Side-chain recognition between a minibinder and a probable RNA 2'-phosphotransferase

The target was a probable RNA 2'-phosphotransferase from a Bacillota bacterium.

Target sequence: MRLEDRVRLSRFLSLILRHRPDQVGLTLDPSGRVGIADLVTALHGHGWEDLTIDEVTEVARLDARRFELDGATIRARYGHSLTLEQPGPPARPPEWLYLAVPDAEVAAAQAGGLRPGQRRHVHLCRTPQEAARLLERHQVTGLIVTILARRAHDHGVPFYQATDHLFLVPEVPGEFVLFPAALQPARTG

Starting binder sequence: MNLFEFILELLKKGYPFLTFKQVYDKFIENGFSEKEALQGAAFWTADFGGEDEEYEELLEKENQ

Backbone model:
């Protein structure tokens, strides 16, 4: 499979498994999982007529940050707009996690805490540097906020670990969010 | 056709690497409103933009 086709397949899988399995006639289980054979068969009608199980397995293995393989099944690890009963393995978070908050969203986050927007979960980074890269990629200015993740967890906020570097949480109450404006100056547009 | 359906069509046609403006223009060319084109381009950039560089680096490593 050519490099461009691997990228196209990875993005196609992300869209299907995160957002629209119905567009290829698939139903995911409660953790967003589907059989790889069923996925391949479904994609044959959608521009992937020669796609094989081995090719899907290889793309998912190369992109293990986005996809999880378990036996003959596959799921997206994060990014869902779908409602999942089981968004990932429950995990005890580290003391601190980090999120980039665009300038336009700071007031809402200060008033009501962190909410997931169009996705079902807030996506929290292990380091401030990882969070800062998201602002750069989206070409916006904003703040890096610190989440008192262990304290939030001790107060009943559920955390799920999507990858070694990414945690998912349904929302973060404002009492667990620190806005260090003097420590993280906004980038000018 | 909604934003997700059109994004899937772009990927079927082999357009994995598009800028914000290119996605916007493709939405407009295909009859979507300016509001829909902005939403689609913003979604594309948010969902794929940062992941593109990491994915390309991983694939280049595997080819070394």
């Amino acid at each position: 499979m050519r490099l461009e086709d691997r990228v196209r397949l990875s993005r196609f899988l992300s869209l299907i498994l995160r957002h629209r399995p119905d567009q290829v006639g698939l139903t995911l289980d409660p953790s967003g999982r589907v059989g790889i054979a069923d996925l391949v068969t479904a994609l044959h009608g959608h521009g992937w007529e020669d796609l094989t199980i081995d090719e899907v397995t290889e793309v998912a293995r190369l992109d293990a940050r986005r996809f999880e393989l378990d036996g003959a099944t596959i799921r997206a690890r994060y990014g869902h707009s779908l409602t999942l009963e089981q968004p990932g393995p429950p995990a005890r978070p580290p003391e601190w996690l980090y999120l980039a908050v665009p300038d336009a969203e700071v007031a809402a986050a200060q008033a009501g805490g962190l909410r997931p927007g169009q996705r079902r979960h807030v996506h929290l980074c292990r380091t401030p540097q990882e969070a800062a890269r998201l602002l750069e990629r989206h070409q916006v200015t904003g703040l890096i906020v610190t989440i008192l993740a262990r304290r939030a967890h001790d107060h009943g906020v559920p955390f799920y670990q999507a990858t070694d570097h990414l945690f998912l949480v349904p929302e973060v109450p404002g009492e667990f969010v620190l806005f260090p404006a003097a420590l993280q100056p906004a980038r000018t547009g | 056709m909604n934003l997700f359906e059109f994004i899937l069509e772009l990927l079927k046609k082999g357009y994995p690497f598009l800028t914000f403006k290119q996605v916007y223009d493709k939405f407009i060319e295909n009859g979507f409103s300016e509001k829909e084109a902005l939403q689609g381009a913003a979604f594309w950039t948010a969902d794929f933009g940062g992941e593109d560089e990491e994915y390309e680096e991983l694939l280049e490593k595997e080819n070394q």

All structures and outcomes described here came from prediction rather than measurement, and may not reflect real binding.

In the presence of L8N, predicted binding to the target was diminished. Leu8, in the binder's first helix, had rested against the target's Phe12, Leu15, Ile16 and Gln23, whereas the asparagine variant could not be placed reliably. This largely nonpolar patch probably offered an amide little to replace its hydrogen bonds with water. The starting design remained the running best.

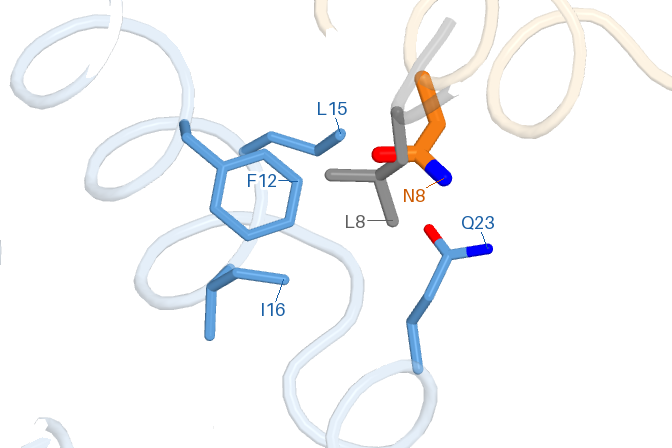
L8N beside Phe12, Leu15, Ile16 and Gln23, with the old side chain in gray, the new one in orange and the target's residues in blue. In every panel, a dashed line is a polar contact in that particular model; the text counts only contacts that most of the models share.

With L11Q+F48D, the computed affinity of the binder fell. Leu11 of the first helix had touched the target's Arg11 and Phe12 and made a backbone hydrogen bond to Arg8, while Phe48 of the third helix had also lain against Arg11. The variant had no dependable pose and was dropped. Lost nonpolar packing was a plausible cause, though either edit could have been responsible.

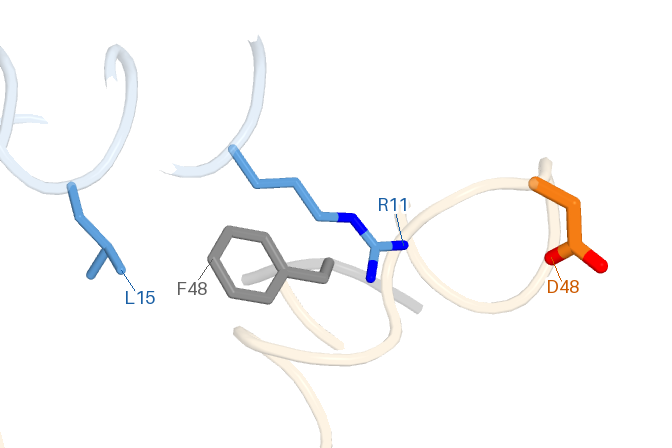
F48D near the target's Arg11 and Leu15, with the variant laid onto the earlier pose.

For the binder carrying I7S, the modelled association was disfavored relative to the running best. Ile7, in the first helix, had met the target's Leu15, and with serine the binding arrangement became uncertain. A small polar group may have weakened that contact or the binder's own packing, and isoleucine was retained.

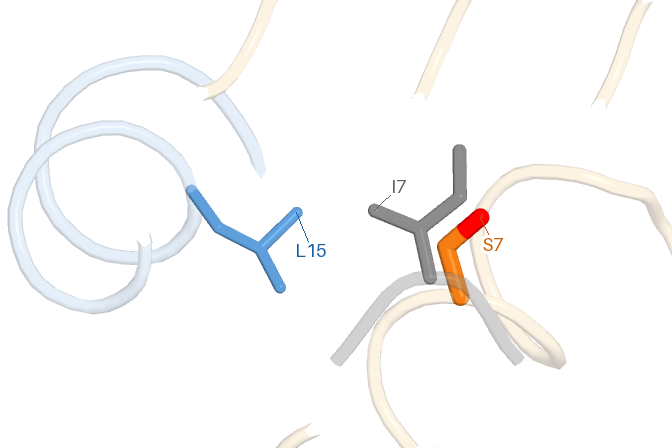
I7S beside the target's Leu15.

In the presence of K12V, predicted binding was greatly enhanced. Lys12, at the end of the first helix, had touched the target's Phe12 and both contacted and hydrogen-bonded to His46. Valine kept Phe12 and exchanged His46 for Gly47 and Trp48, suggesting that a compact hydrophobe suited this spot better than a long cation. Elsewhere, the binder's Ala46 gained a backbone hydrogen bond to the target's Arg119, and the binder's Asp47 settled against His19, while Phe4 and Ile7 left the target's His19 and Leu15, respectively. This variant became the running best.

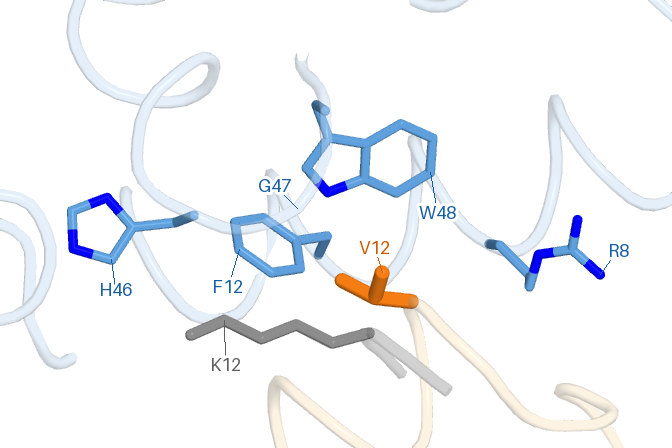
K12V among the target's Arg8, Phe12, His46, Gly47 and Trp48.

With Y15D, the expected affinity fell sharply. Tyr15, in the loop after the binder's first helix, had leaned on the target's Glu4, and no trustworthy pose emerged with aspartate. The edit removed a ring and put a negative charge near another, either of which could have been costly. It was not kept.

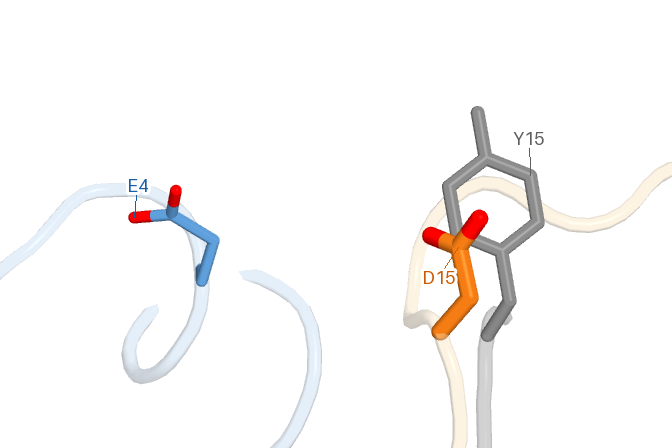
Y15D beside the target's Glu4.

For the binder carrying L8Y+E51K, the predicted association was strongly disfavored. Leu8 had fitted against the target's Phe12, Leu15 and Ile16, and Glu51 of the third helix had formed salt bridges with Arg11 and Arg66. The variant's position was unresolved, and it was discarded. Tyrosine may have crowded the nonpolar patch, and lysine may have been repelled by the arginines, but the effects could not be separated.

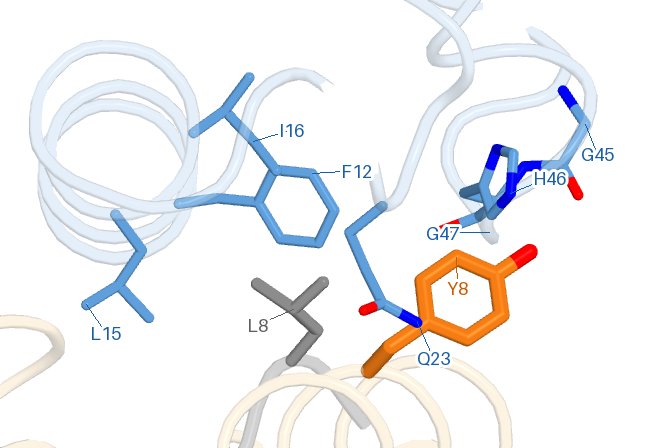
L8Y near the target's Phe12, Leu15, Ile16 and Gln23, with the variant laid onto the earlier pose.

In the presence of E51L+E54D, modelled binding was much diminished. The binder's Glu51 had paired with the target's Arg11 and Arg66, and Glu54, a helical turn further on, with Arg65. Leucine cannot form a salt bridge and aspartate has a shorter reach, which together might explain why no reliable complex was obtained. Both glutamates stayed.

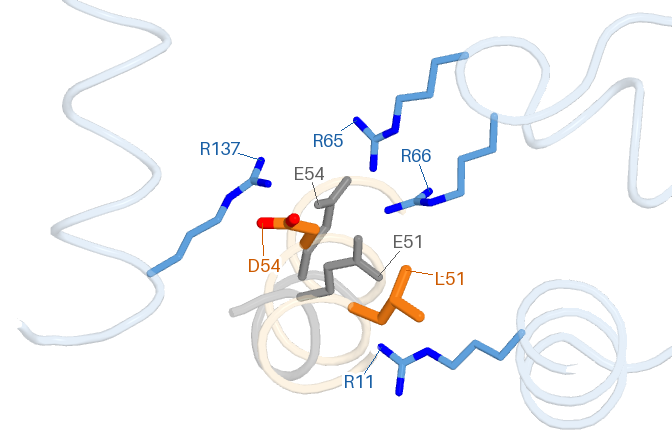
E51L+E54D near the target's Arg11, Arg65 and Arg66, with the variant laid onto the earlier pose.

With L11I+F43H, the computed affinity dropped steeply. Like the leucine before it, the binder's Ile11 touched the target's Arg11, Phe12 and Leu15, but a packing contact replaced the backbone hydrogen bond to Arg8. In the third helix, His43 kept the phenylalanine's contact with the target's His19 and lost the one with Leu15. Phe4 returned to His19. Either branching near the backbone or the more polar ring could have spoiled the fit, and neither edit was adopted.

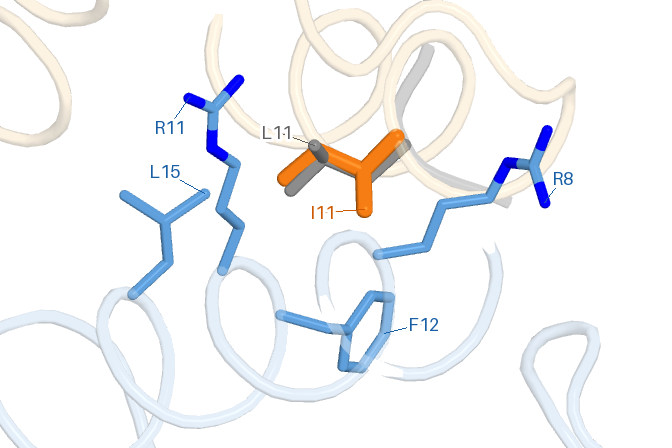
L11I among the target's Arg8, Arg11, Phe12 and Leu15.

For the binder carrying G50R, the expected association was far less favorable than for the running best. Gly50, in the third helix, had only grazed the target's Arg137 and His138, whereas arginine lay against Arg137, bringing like charges together. The binder's Glu53 gained a salt bridge to Arg137 and Ile7 regained Leu15, but Leu11 lost Leu15 and Ala46 lost its bond to Arg119. The larger residue seemed to have disturbed the wider interface, and it was set aside.

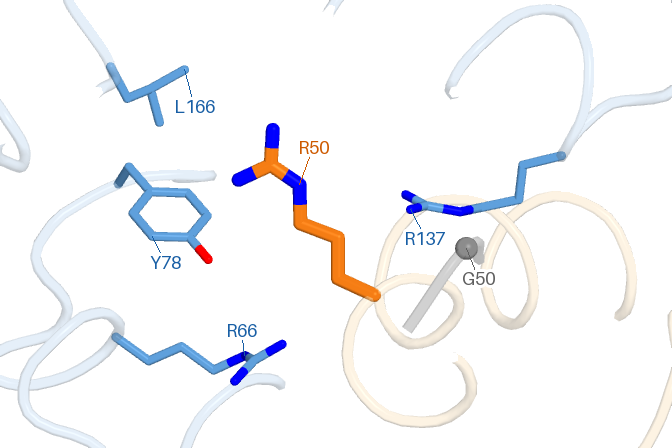
G50R near the target's Arg66, Tyr78, Arg137 and Leu166, with the old binder laid onto the new pose.

In the presence of F17Y+A46L, predicted binding was greatly diminished. The binder's loop residue Phe17 had rested on the target's Val7, and the backbone of Ala46, in the third helix, had bonded to Arg119. The variant could not be docked with confidence and went no further. A hydroxyl near a nonpolar contact or extra bulk at position 46 might each have interfered.

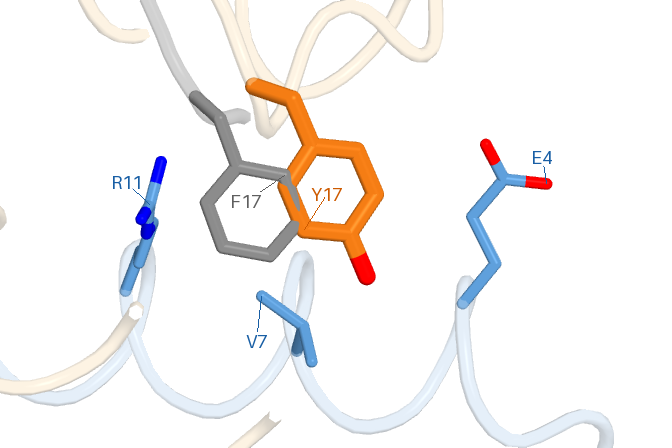
F17Y near the target's Glu4, Val7 and Arg11.

With D47K+Y55W, the modelled affinity fell a long way. In the third helix, Asp47 had formed salt bridges with the target's Arg18 and Arg119, hydrogen-bonded to His19 and touched Leu15 and His19. Tyr55 had met Val7 and hydrogen-bonded to Arg66. No clear pose remained, and the pair was rejected. Charge reversal among arginines was a likely liability, although the bulkier tryptophan could also have contributed.

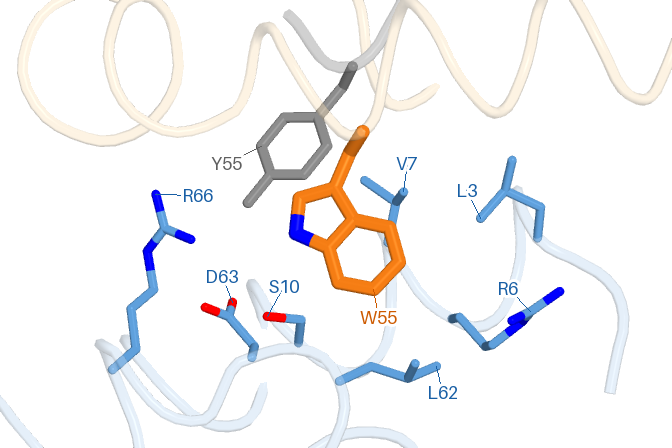
Y55W near the target's Leu3, Val7, Ser10, Asp63 and Arg66.

For the binder carrying E51D+E54F, the computed association was disfavored. The shorter Asp51 still paired with the target's Arg66 but no longer with Arg11, and Phe54 lay against Arg65 in place of a salt bridge. The binder's Gly50 gained a backbone hydrogen bond to Arg137, while Leu11, Ala46 and Leu58 lost their links to the target's Leu15, Arg119 and Leu3, respectively. The glutamates' reach and charge appeared worth having, and both were preserved.

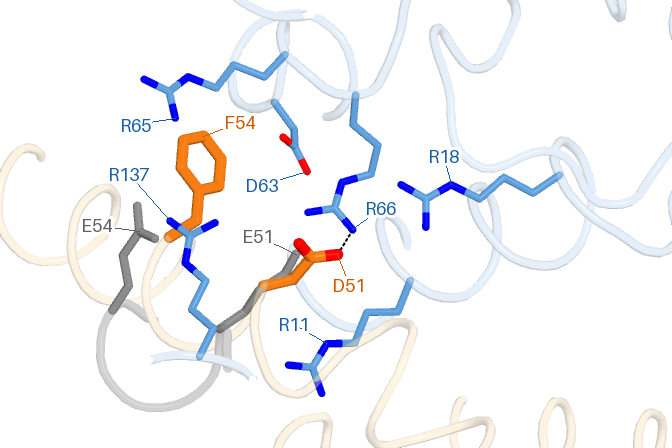
E51D+E54F near the target's Arg11, Arg18, Arg65 and Arg66.

In the presence of L58G, expected binding was severely diminished. Leu58, late in the third helix, had covered the target's Leu3, whereas glycine made no lasting contact. The binder's Leu11 also left the target's Leu15, although Phe4 regained His19. Glycine both removes nonpolar surface and tends to loosen helices, and either may have mattered. Leucine was kept.

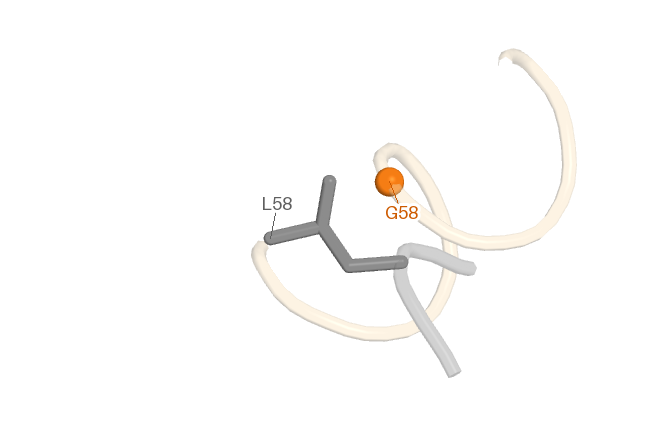
L58G, with the old binder laid onto the new pose and no target residue near enough to be drawn.

With L11P, the predicted affinity fell heavily. The binder's Leu11 had touched the target's Arg11, Phe12 and Leu15 and bonded through its backbone to Arg8. Proline lacks an amide hydrogen and probably distorted the first helix as well as giving up leucine's packing. The variant found no convincing placement and was abandoned.

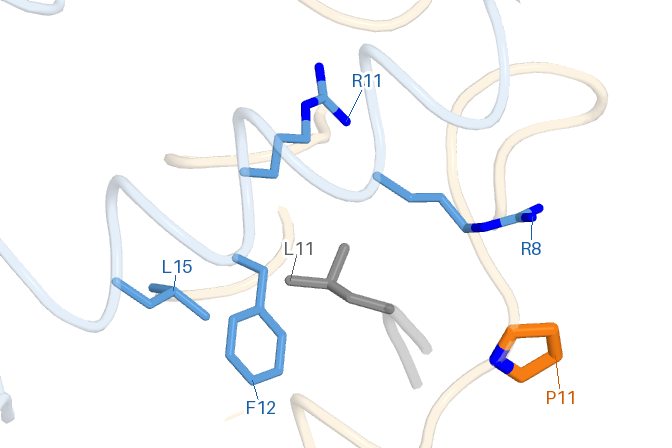
L11P near the target's Arg8, Arg11, Phe12 and Leu15, with the variant laid onto the earlier pose.

For the binder carrying Y55F, the modelled association was strongly disfavored. Phenylalanine kept the contact with the target's Val7 and added Ser10, but lacked the hydroxyl to bond with Arg66. The binder's Glu51 gained a salt bridge to Arg18 and Glu54 leaned onto Arg65, yet Leu11, Ala46 and Leu58 parted from the target's Leu15, Arg119 and Leu3, respectively. The hydroxyl may therefore have helped to seat this design, and tyrosine stayed.

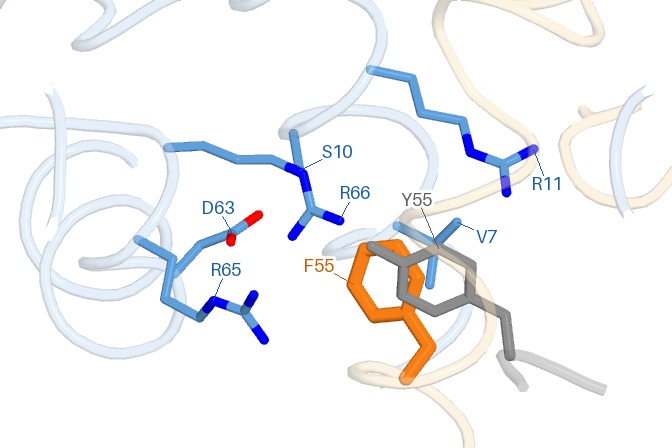
Y55F near the target's Val7, Ser10, Asp63 and Arg66.

In the presence of T45D, predicted binding was enhanced. Thr45, in the third helix, had only brushed the target's His138, and aspartate had no persistent partner. The binder's Val12 also lost the target's Trp48. The contacts did not explain the gain, though added negative charge may have complemented the arginine-rich surface from a distance. K12V+T45D became the running best.

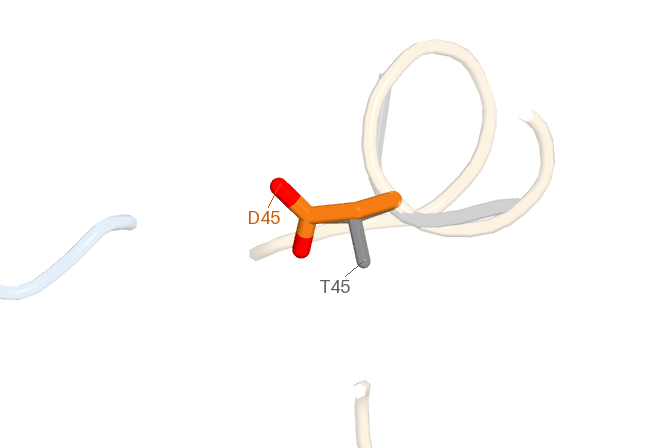
T45D, with no target residue near enough to be drawn.

With G50E, the computed affinity fell sharply. The binder's Gly50 had scarcely reached the target's Arg137 and His138, and the glutamate variant had no well-defined pose. Since arginine had also fared badly here, charge alone was an unlikely explanation, and a long side chain may have been hard to accommodate in this setting. The running best was unchanged.

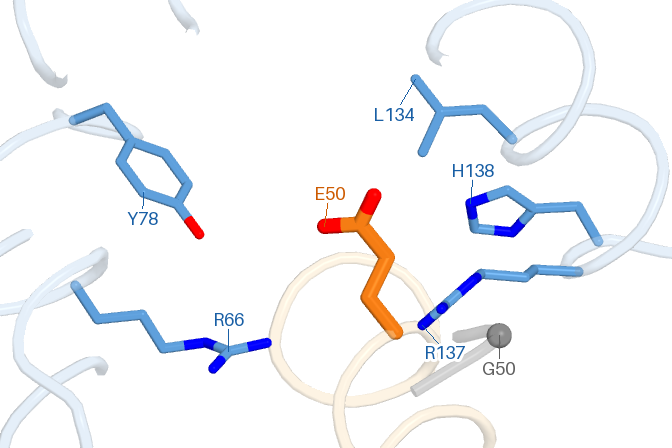
G50E near the target's Arg66, Leu134, Arg137 and His138, with the variant laid onto the earlier pose.

For the binder carrying D47E+G50E, the predicted association was favored over the running best. Glu47 kept the aspartate's salt bridge to the target's Arg18 and its packing and hydrogen bond with His19, gave up Arg119 and added Leu15. Glu50 now rested on the target's Leu134, and the binder's Phe4 regained His19. Because G50E alone had been harmful, D47E evidently made the difference, perhaps by letting the helix sit so that Glu50 fitted. D47E was not tested alone, so the contribution of Glu50 remained unknown. Both edits were carried forward.

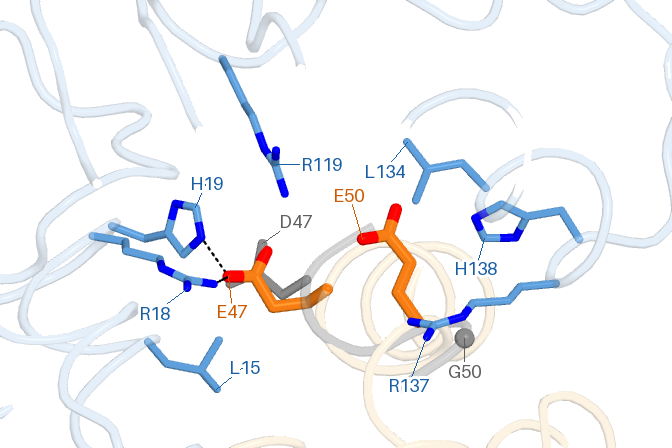
D47E+G50E near the target's Leu15, Arg18, His19, Arg119 and Leu134.

The best design overall carried K12V+T45D+D47E+G50E. It had a confidently modelled interface and was predicted to bind far better than the starting design.

Final binder sequence: MNLFEFILELLVKGYPFLTFKQVYDKFIENGFSEKEALQGAAFWDAEFGEEDEEYEELLEKENQ

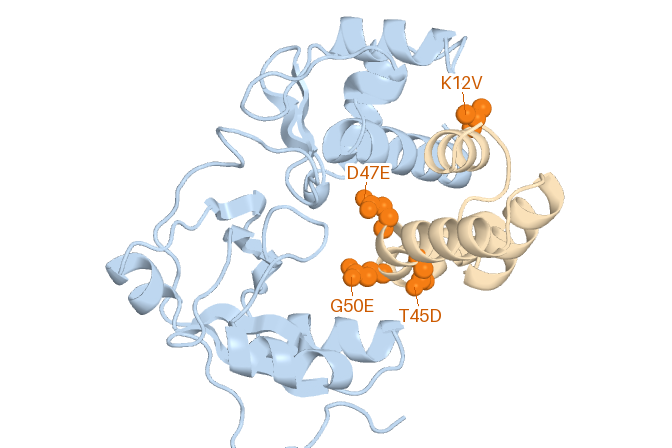
The final complex, with the target in pale blue, the binder in pale orange and the side chains that differ from the start as orange spheres.

The predictions favored nonpolar cover for the target's Phe12, Leu15 and Ile16, supplied by the binder's Leu8, Leu11 and a compact Val12, with Phe4, Phe43 and Phe48 also meeting Leu15. Ile7 was preferred to serine, although it lacked a target contact in the final model. Toward the target's amino terminus, the binder's Tyr15 lay on Glu4, Phe17 and Tyr55 on Val7, and Leu58 on Leu3. Tyrosine was preferred to phenylalanine at position 55, even though its bond to Arg66 did not persist in the final design.

The target's arginines favored acidic partners with sufficient reach: the binder's Glu47 for Arg18, Glu51 for Arg11 and Arg66, and Glu54 for Arg65 and Arg66, with Asp52 also pairing with Arg11. Aspartate was favored at position 45 without a direct partner, and glutamate at position 50 only alongside Glu47. The predictions argued against polar replacements in the nonpolar patch, aspartate at position 15, and proline or glycine in place of the helical leucines. Largely on the evidence of paired edits, they also disfavored removing the acidic charges or setting positive ones opposite the target's arginines.